# Reshaping an antibody interface against a plasmid stabilization protein

The target was a bacterial plasmid stabilization protein.

Target sequence: MYKILIKKSAEKDIDGINEPYLSAIINDIESLKENPRNINVKKLVNKSNEYRLRVGDYRVLFFIEEEEKVIKISRVIHRKDAYK

Starting Fv, numbered sequentially along each chain: VH: QVQLQESGPGLVKPSETLSLTCTVSGGDDSVSTSFWGWIRQPPGKGLEWIGSIYNGRSTYYNPSLKSRVTISVDTSKNQFSLKMNSMTAADTAVYYCARLRPWLQSELGPLPSFSIDYWGQGTLVTVSS VL: QSALTQPPSVSGAPGQRVAISCTGSSANIGGGYAVHWYQQLPRTAPKLLIYGNSKRPSGVPDRFSGSQSGTSASLVITGLQPEDEADYFCQSFDSNTKTQVFGTGTKVTVL

Predicted starting complex, target first:
């Protein structure tokens, strides 16, 4: 199983998100422990270990440190902002 | 605003099963889209966590209660429920249903902590013969 | 298992400052798990007062503040008002029991 760490930037992003979206995001982040490459995950183009998890209109940006089995959540942003 | 209302018997005999229901109304939440929980408070004492549910799946039970407790959801009525078997006098308490807001601190492990941002009014359950 | 430890009571005159400690362990507050605080007025349900160690929900006056250091947290009330007379509970997550844990509670009395 993978360990999930939340970066400070993602903590700040999460603080601004209202229910019911926050609970869905946290639940789907938890699912990454068992399968970090599930159907809602896409690898980012031109990145070696960076991924995005889709949760409704939100995108969870993370990267995987495979040797340590660590997932670091870097951002949680609305899909409109995900292409910047 | 989300509103939470507990319903169920105020008196339970020893060894019987407590059954409580929380009706969720107002707000945009449904019992399938947020974390919901149960907390109890013995009269004149502190608060004790019972457990939670998300999307029909029970999570994070208090280990001292886990063998006796079932939390479930009825999406058609927008309700969630607590069953607690084998009640004793020690289980006399005010029981609260609650909406939980998950909280993650940076660089911490994967399990969310919760703040409790909405509480029901509470219902006193007395266990007496 | 174990509750977070709080003083049973604190008191102050109107306008004074009171502080409520919440002492945990490396398994909860000391492990970096956030502390939340609740105010329970007499014969009412608790109400969220502080979350995420130091954040205030909308409608909570800025005379309430929270902080965390090491294995402990603190709730400070400045400019104490008569309506602040209540029970106060801290709460965190405990990684040993995998459950939410509450403090033992503190009664604030306004003299």
């Amino acid at each position: 199983m993978y360990k999930i760490l939340i970066k400070k930037s993602a903590e700040k992003d999460i603080d601004g998100i209202n229910e019911p979206y926050l609970s869905a995001i946290i639940n789907d982040i938890e699912s990454l422990k068992e399968n970090p490459r599930n159907i809602n995950v896409k690898k980012l183009v031109n990145k070696s270990n960076e991924y995005r998890l889709r949760v409704g209109d939100y995108r969870v940006l993370f990267f995987i440190e495979e040797e340590e089995k660590v997932i670091k959540i870097s951002r949680v942003i609305h899909r409109k902002d995900a292409y910047k | 605003q989300v509103q939470l209302q507990e319903s169920g018997p105020g008196l339970v005999k020893p060894s019987e099963t407590l059954s409580l229901t929380c009706t969720v109304s107002g707000g945009d939440d449904s019992v399938s889209t947020s974390f919901w929980g149960w907390i109890r408070q013995p009269p004149g004492k502190g608060l004790e966590w019972i457990g939670s549910i998300y999307n029909g799946r029970s999570t994070y039970y208090n280990p001292s209660l886990k063998s006796r407790v079932t939390i479930s959801v009825d999406t058609s009525k927008n309700q969630f429920s607590l069953k607690m078997n084998s009640m004793t006098a020690a289980d006399t308490a005010v029981y609260y249903c609650a909406r939980l807001r998950p909280w993650l601190q940076s660089e911490l492990g994967p399990l969310p902590s919760f703040s409790i941002d909405y509480w029901g009014q509470g219902t006193l359950v007395t266990v007496s013969s | 298992q174990s509750a977070l430890t709080q003083p049973p009571s604190v008191s102050g005159a109107p306008g004074q400052r009171v502080a409520i400690s919440c002492t945990g362990s490396s398994a909860n507050i000391g492990g970096g798990y956030a502390v939340h605080w609740y105010q329970q007025l007499p014969r009412t349900a608790p109400k969220l007062l502080i979350y995420g160690n130091s954040k205030r929900p909308s409608g909570v006056p800025d005379r309430f503040s929270g902080s965390q250091s090491g294995t402990s947290a603190s709730l400070v009330i400045t400019g104490l008002q008569p309506e602040d007379e209540a029970d106060y509970f801290c709460q965190s997550f405990d990684s040993n029991t995998k459950t939410q844990v509450f403090g033992t509670g503190t009664k604030v009395t306004v003299l």

All structures and binding outcomes here came from prediction, not experiment.

## Step 1: VH T33E, L100R and L104Y

Predicted affinity with VH T33E, L100R and L104Y was severely compromised. VH T33 and L100 had only grazed the target around S23, while VH L104, in CDR-H3, had packed against target I6 and I26. The variant could not be placed reliably, so its contacts could not show which substitution was responsible. The starting design remained the baseline.

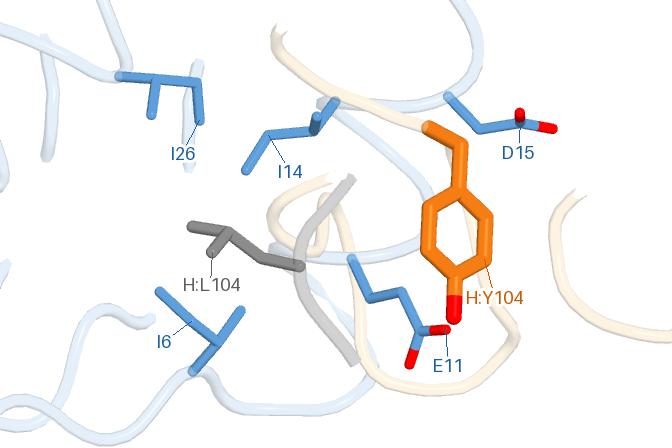
VH L104Y overlaid on the baseline pose near target I6, I14 and I26, with the old side chain gray, the new one orange and target residues blue. Throughout, dashed lines are the polar contacts of just the one model drawn; the discussion ignores those that don't recur across predictions.

## Step 2: VL Y51V

The computed binding change for VL Y51V was negligible. Neither tyrosine nor valine at this framework position kept in contact with the target, which probably explained the indifference. The substitution was not kept.

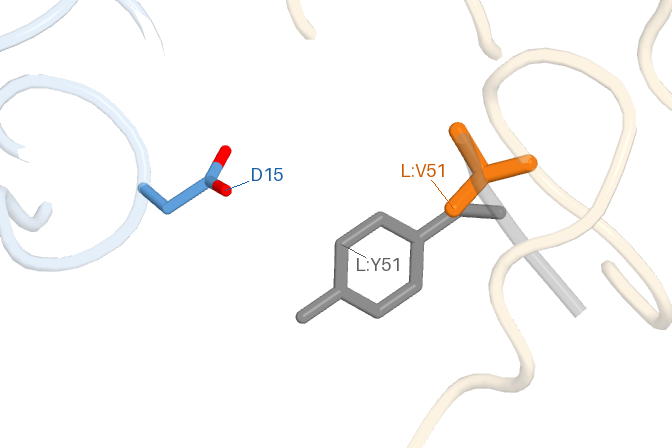
VL Y51V, shown with target D15.

## Step 3: VH Y54S

Incorporating VH Y54S left predicted affinity about the same. The CDR-H2 tyrosine had rested against target S23 and N27, whereas serine only brushed N27. The ring's packing therefore seemed to add little in this setting, and the baseline stood.

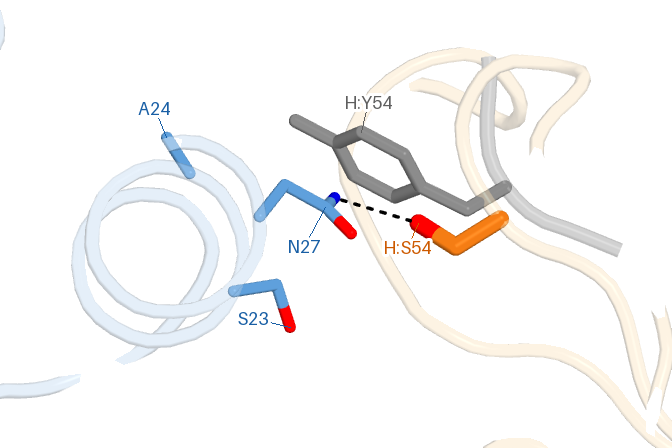
VH Y54S beside target S23, A24 and N27.

## Step 4: VH S34Y

Predicted affinity with VH S34Y was greatly improved. In CDR-H1, serine had scarcely reached target E19, P20 and S23. Tyrosine packed against E19 and P20, where a target loop entered a helix, and VH P102 gained contact with target S23. Aromatic rings often sit well against proline, and this one plausibly filled space that serine had left open. The variant became the baseline.

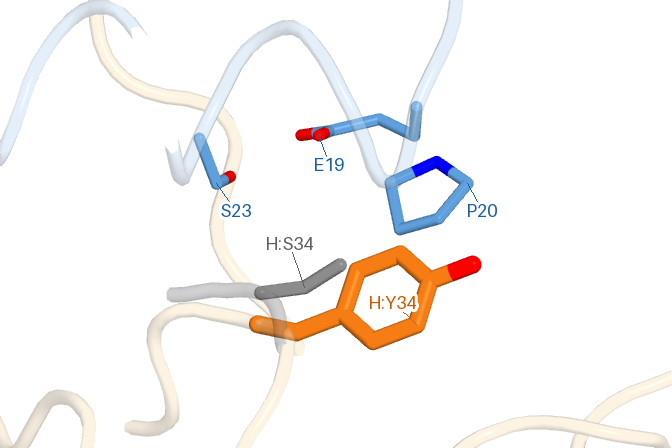
VH S34Y beside target E19, P20 and S23.

## Step 5: VH Y54R

The computed change for VH Y54R was a decrease in binding. Arginine kept tyrosine's contact with target N27 but not with S23. Elsewhere, VH L108 met target L5, and VH E107 lost its backbone hydrogen bond to target I6. Since serine had been tolerated, arginine's length or charge seemed a likelier cause than the missing ring. Tyrosine stayed.

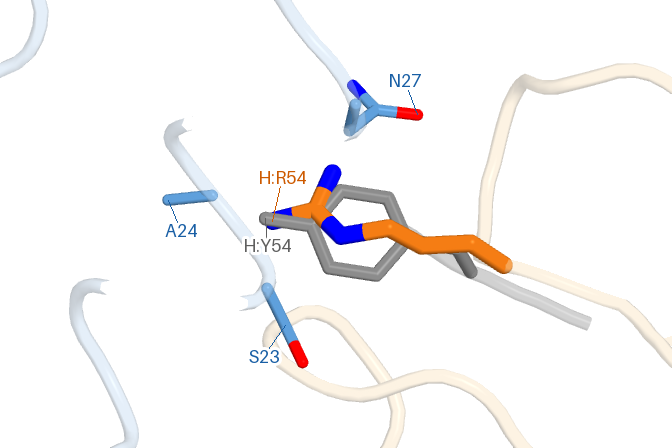
VH Y54R near target S23, A24 and N27.

## Step 6: VH Y34L

Incorporating VH Y34L reduced predicted affinity. Packing against target E19 and P20 gave way to glancing contact with E19 and S23. VH S106 lost a hydrogen bond to target E11 and replaced VH E107 as the backbone partner of target I6. Hydrophobicity alone apparently could not replace the reach of a flat ring, so tyrosine was retained.

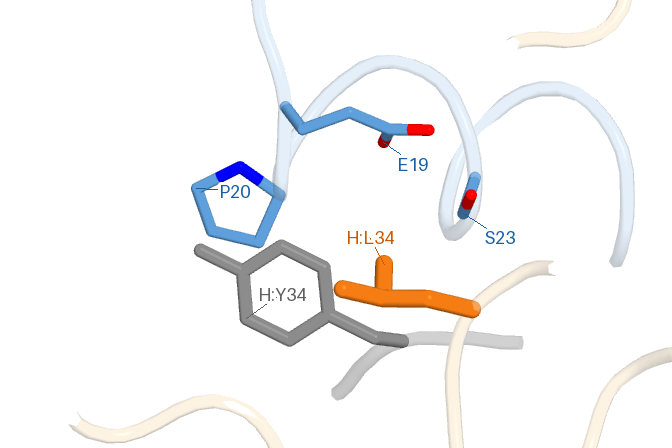
VH Y34L near target E19, P20 and S23.

## Step 7: VH R57E, P110A and P112V

Modelled affinity with VH R57E, P110A and P112V was improved. VH P110 had made no lasting target contact in the baseline, but alanine packed against target I4 and I6 and formed a backbone hydrogen bond with I4. Unlike proline, alanine has a backbone NH, which may have helped CDR-H3 pair with this target strand. VH V112 kept proline's contact with target I26 and added E30.

VH E57 gave up arginine's hydrogen bond to target N27, while VH S58 gained one. Hydrogen bonds from VH S106 to target E11 and from VH E107 to target I6 were lost. No single substitution could be credited, and all three entered the baseline.

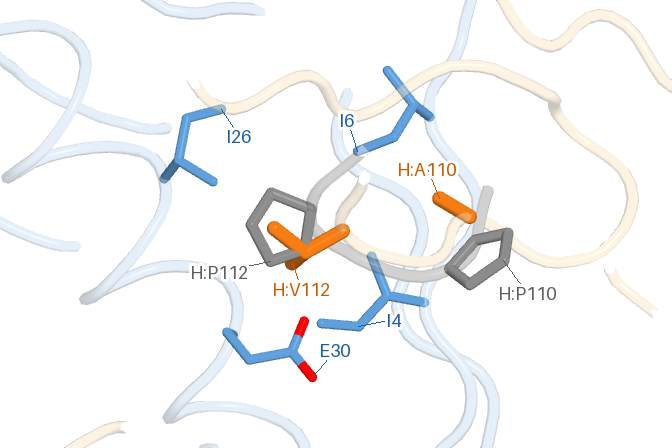
VH P110A and P112V near target I4, I6, I26 and E30, with the old binder overlaid on the new pose.

## Step 8: VH F35W, L104F and E107Q

The computed change for VH F35W, L104F and E107Q was a large decrease in binding. VH W35 kept the packing against target S23, hydrogen-bonded to its backbone and reached N27. VH F104 added target E30 to leucine's contacts with I6, I26 and I29, while VH position 107 stayed disengaged.

Elsewhere, VL K55 lost its salt bridge to target D15, and VH E57 bonded to target N27 but approached the like-charged D28. Poorer electrostatics or crowding may have outweighed the added contacts. The set was dropped.

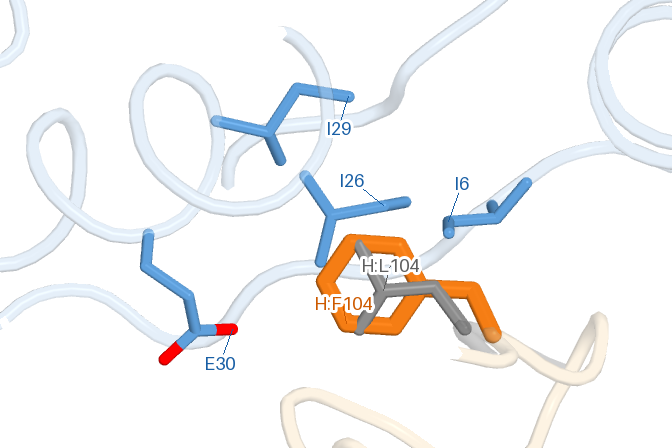
VH L104F among target I6, I26, I29 and E30.

## Step 9: VH Y60M, R101G and L111M

Incorporating VH Y60M, R101G and L111M sharply reduced predicted affinity. VH R101 had lain against target L22, while VH Y60 and L111 had skimmed target E30 and K33, respectively. No dependable pose emerged for the variant. Glycine might have removed packing and loosened CDR-H3, but its effect was not isolated. The baseline was unchanged.

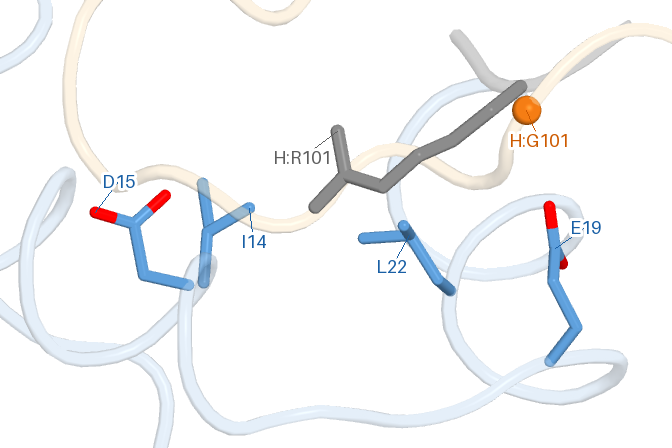
VH R101G overlaid on the baseline pose near target I14, D15, E19 and L22.

## Step 10: VH L100R

Predicted affinity with VH L100R alone was severely compromised. Leucine had only brushed target E19, yet with arginine the complex could not be modelled confidently. Direct contacts did not explain this; perhaps leucine supported the shape of CDR-H3. The substitution was discarded, and it could have sufficed to cause the loss in step 1.

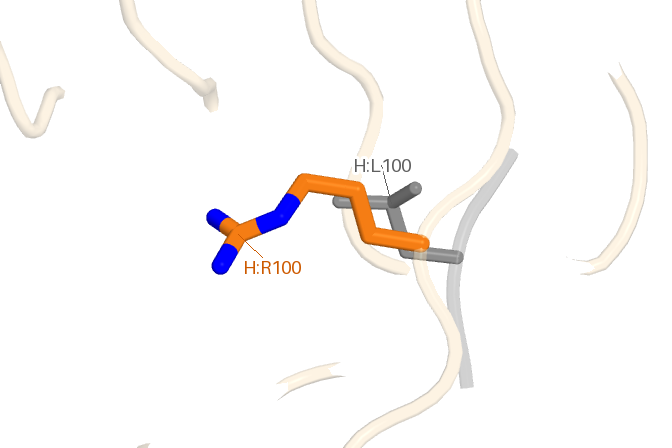
VH L100R, with no target residue near enough to be drawn.

## Step 11: VH Y34S

The computed change for the reversion VH Y34S was a large decrease in binding. Packing against target E19 and P20 faded to light contact. Although some CDR-H3 contacts appeared, VH S58 and A110 lost their hydrogen bonds to target N27 and I4, and VH V112 no longer packed against target I26. Together with steps 4 and 6, this suggested that the tyrosine steadied the wider interface, and it stayed in the baseline.

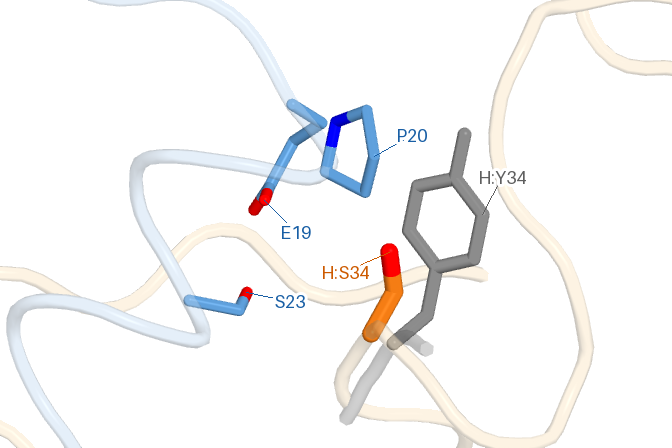
VH Y34S beside target E19, P20 and S23.

## Step 12: VH E107P

Incorporating VH E107P lowered expected affinity. Glutamate had made no persistent target contact, whereas proline formed a backbone hydrogen bond with target I6. VH F35 also reached target N27, but VH A110 lost its backbone bond to target I4. Pairing at I4 may have been the more valuable arrangement along this strand. Proline was not adopted.

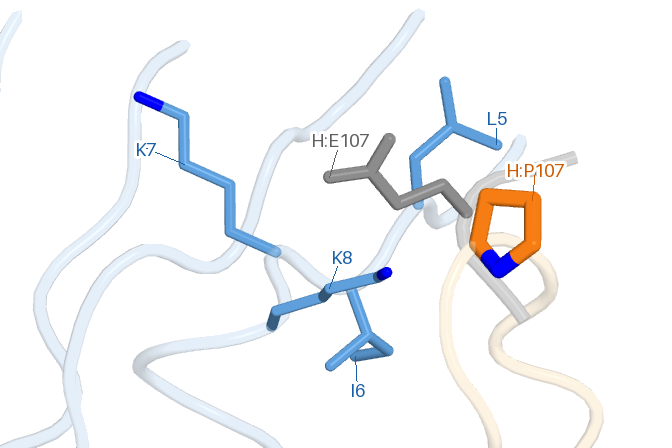
VH E107P alongside target L5, I6, K7 and K8.

## Step 13: VH Y54W

Modelled affinity with VH Y54W was heavily compromised. Tryptophan preserved the packing against target S23 and N27, added A24 and hydrogen-bonded to N27, so the contacts did not explain the loss. With serine tolerated and arginine disfavored, one possibility was limited room for a side chain longer or broader than tyrosine. The baseline stood.

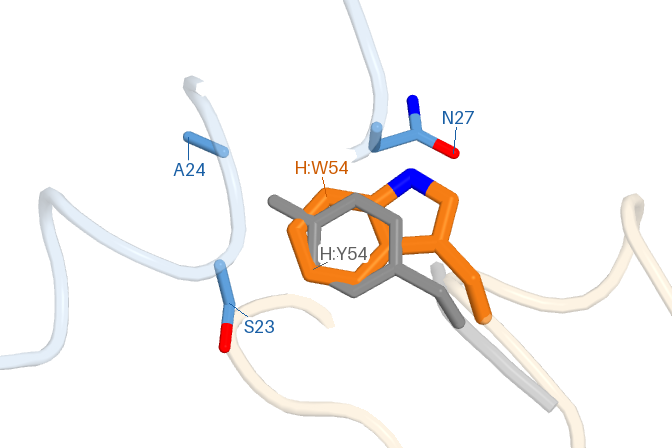
VH Y54W beside target S23, A24 and N27.

## Step 14: VH Y54D, R101K and E107F

The computed change for VH Y54D, R101K and E107F was a steep fall in binding. VH Y54 had contacted target S23 and N27, VH R101 had contacted target L22, and VH E107 had lacked a steady partner. The variant's placement was too uncertain to reveal a cause, and none of the three was kept.

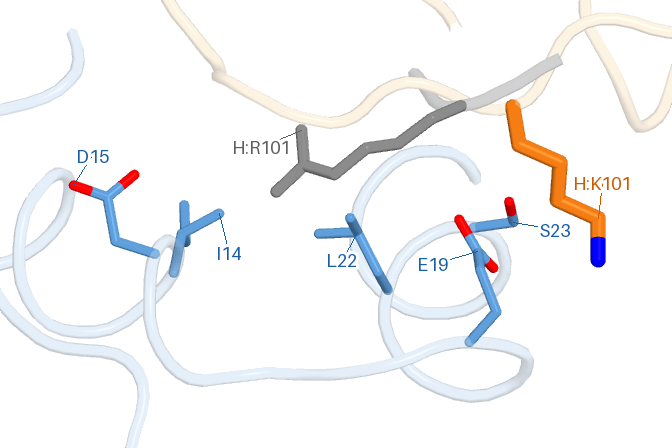
VH R101K near target I14, D15, E19, L22 and S23.

## Step 15: VH F35T, W103R and L104Y

Incorporating VH F35T, W103R and L104Y greatly reduced predicted affinity. VH F35 had rested on target S23, VH W103 had grazed target D15, and VH L104 had nestled among target I6, I26 and I29. Tyrosine's bulk and hydroxyl might have suited that aliphatic patch poorly, but without a reliable pose or a separate test, this remained conjecture. The set was discarded.

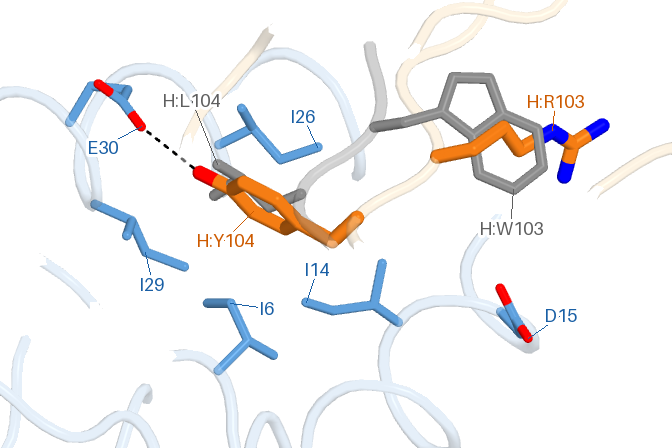
VH L104Y and W103R near target I6, I14, D15, I26 and I29.

## Step 16: VH L111H

Predicted affinity with VH L111H was improved. Leucine had lightly touched target K33, and histidine held no regular target contact. The gains lay elsewhere: VH P102, L104 and E107 packed against target L22, I14 and K8, respectively, although VL K55 lost its salt bridge to target D15. Histidine probably acted indirectly, by changing how CDR-H3 settled. The variant became the baseline.

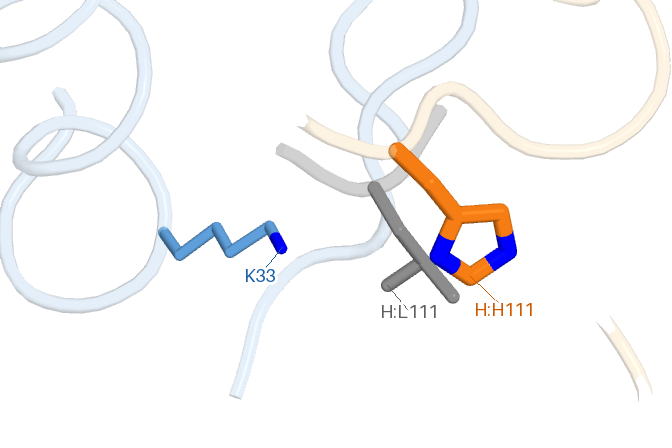
VH L111H, shown with target K33.

## Step 17: VH Y34F, VH L104T and VL K55S

The computed change for VH Y34F, VH L104T and VL K55S was a large decrease in binding. VH Y34 had packed against target E19, VH L104 had sat among target I6, I14, I26 and I29, and VL K55 had just reached target D15. The variant gave no trustworthy pose. Small, polar threonine in the isoleucine cluster was a plausible but unproven cause, and the baseline was retained.

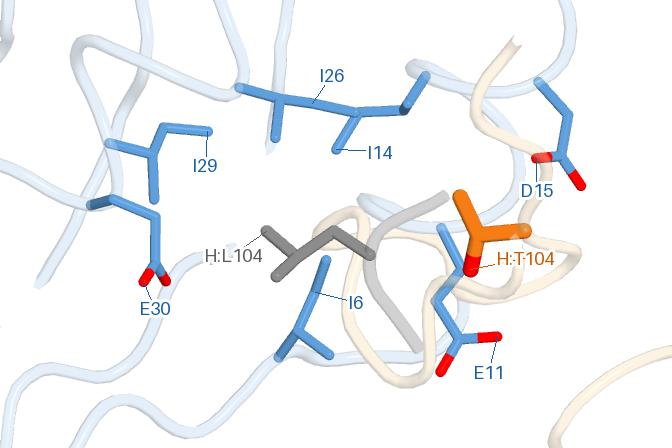
VH L104T overlaid on the baseline pose among target I6, I14, I26 and I29.

## What the predictions favored

The best design came from step 16 and carried VH S34Y, R57E, P110A, L111H and P112V. It was predicted to bind far better than the starting Fv, with a confidently modelled interface.

Final sequence: VH: QVQLQESGPGLVKPSETLSLTCTVSGGDDSVSTYFWGWIRQPPGKGLEWIGSIYNGESTYYNPSLKSRVTISVDTSKNQFSLKMNSMTAADTAVYYCARLRPWLQSELGAHVSFSIDYWGQGTLVTVSS VL: QSALTQPPSVSGAPGQRVAISCTGSSANIGGGYAVHWYQQLPRTAPKLLIYGNSKRPSGVPDRFSGSQSGTSASLVITGLQPEDEADYFCQSFDSNTKTQVFGTGTKVTVL

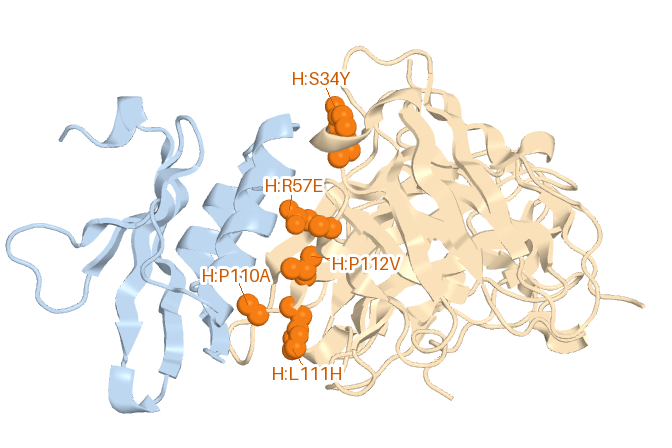
The whole final complex, with the target pale blue, the binder pale orange and side chains that differ from the start as orange spheres.

CDR-H3 carried much of the interface. The predictions favored moderately sized aliphatic side chains on the target's hydrophobic face: VH L104 against target I6, I14, I26 and I29, with VH P102 and V112 also meeting I26. They also favored a loop whose backbone paired with target I4, as at VH A110, and histidine over leucine at VH position 111. The benefit of VH A110 and V112 was seen only jointly with VH E57.

The clearest side-chain preference was for tyrosine at VH position 34, beside target E19, where serine and leucine both fell short. Along the adjoining helix, VH R101 covered target L22, VH F35 and Y54 laid aromatic rings against target S23, and VH S58 offered a polar partner to target N27.

The predictions disfavored arginine at VH position 100, arginine or tryptophan at VH 54, and proline at VH 107. Every replacement of VH F35, R101 or L104 also fared badly, though always alongside other substitutions. Added contacts alone were a poor guide, since larger rings could touch more of this target while lowering predicted affinity.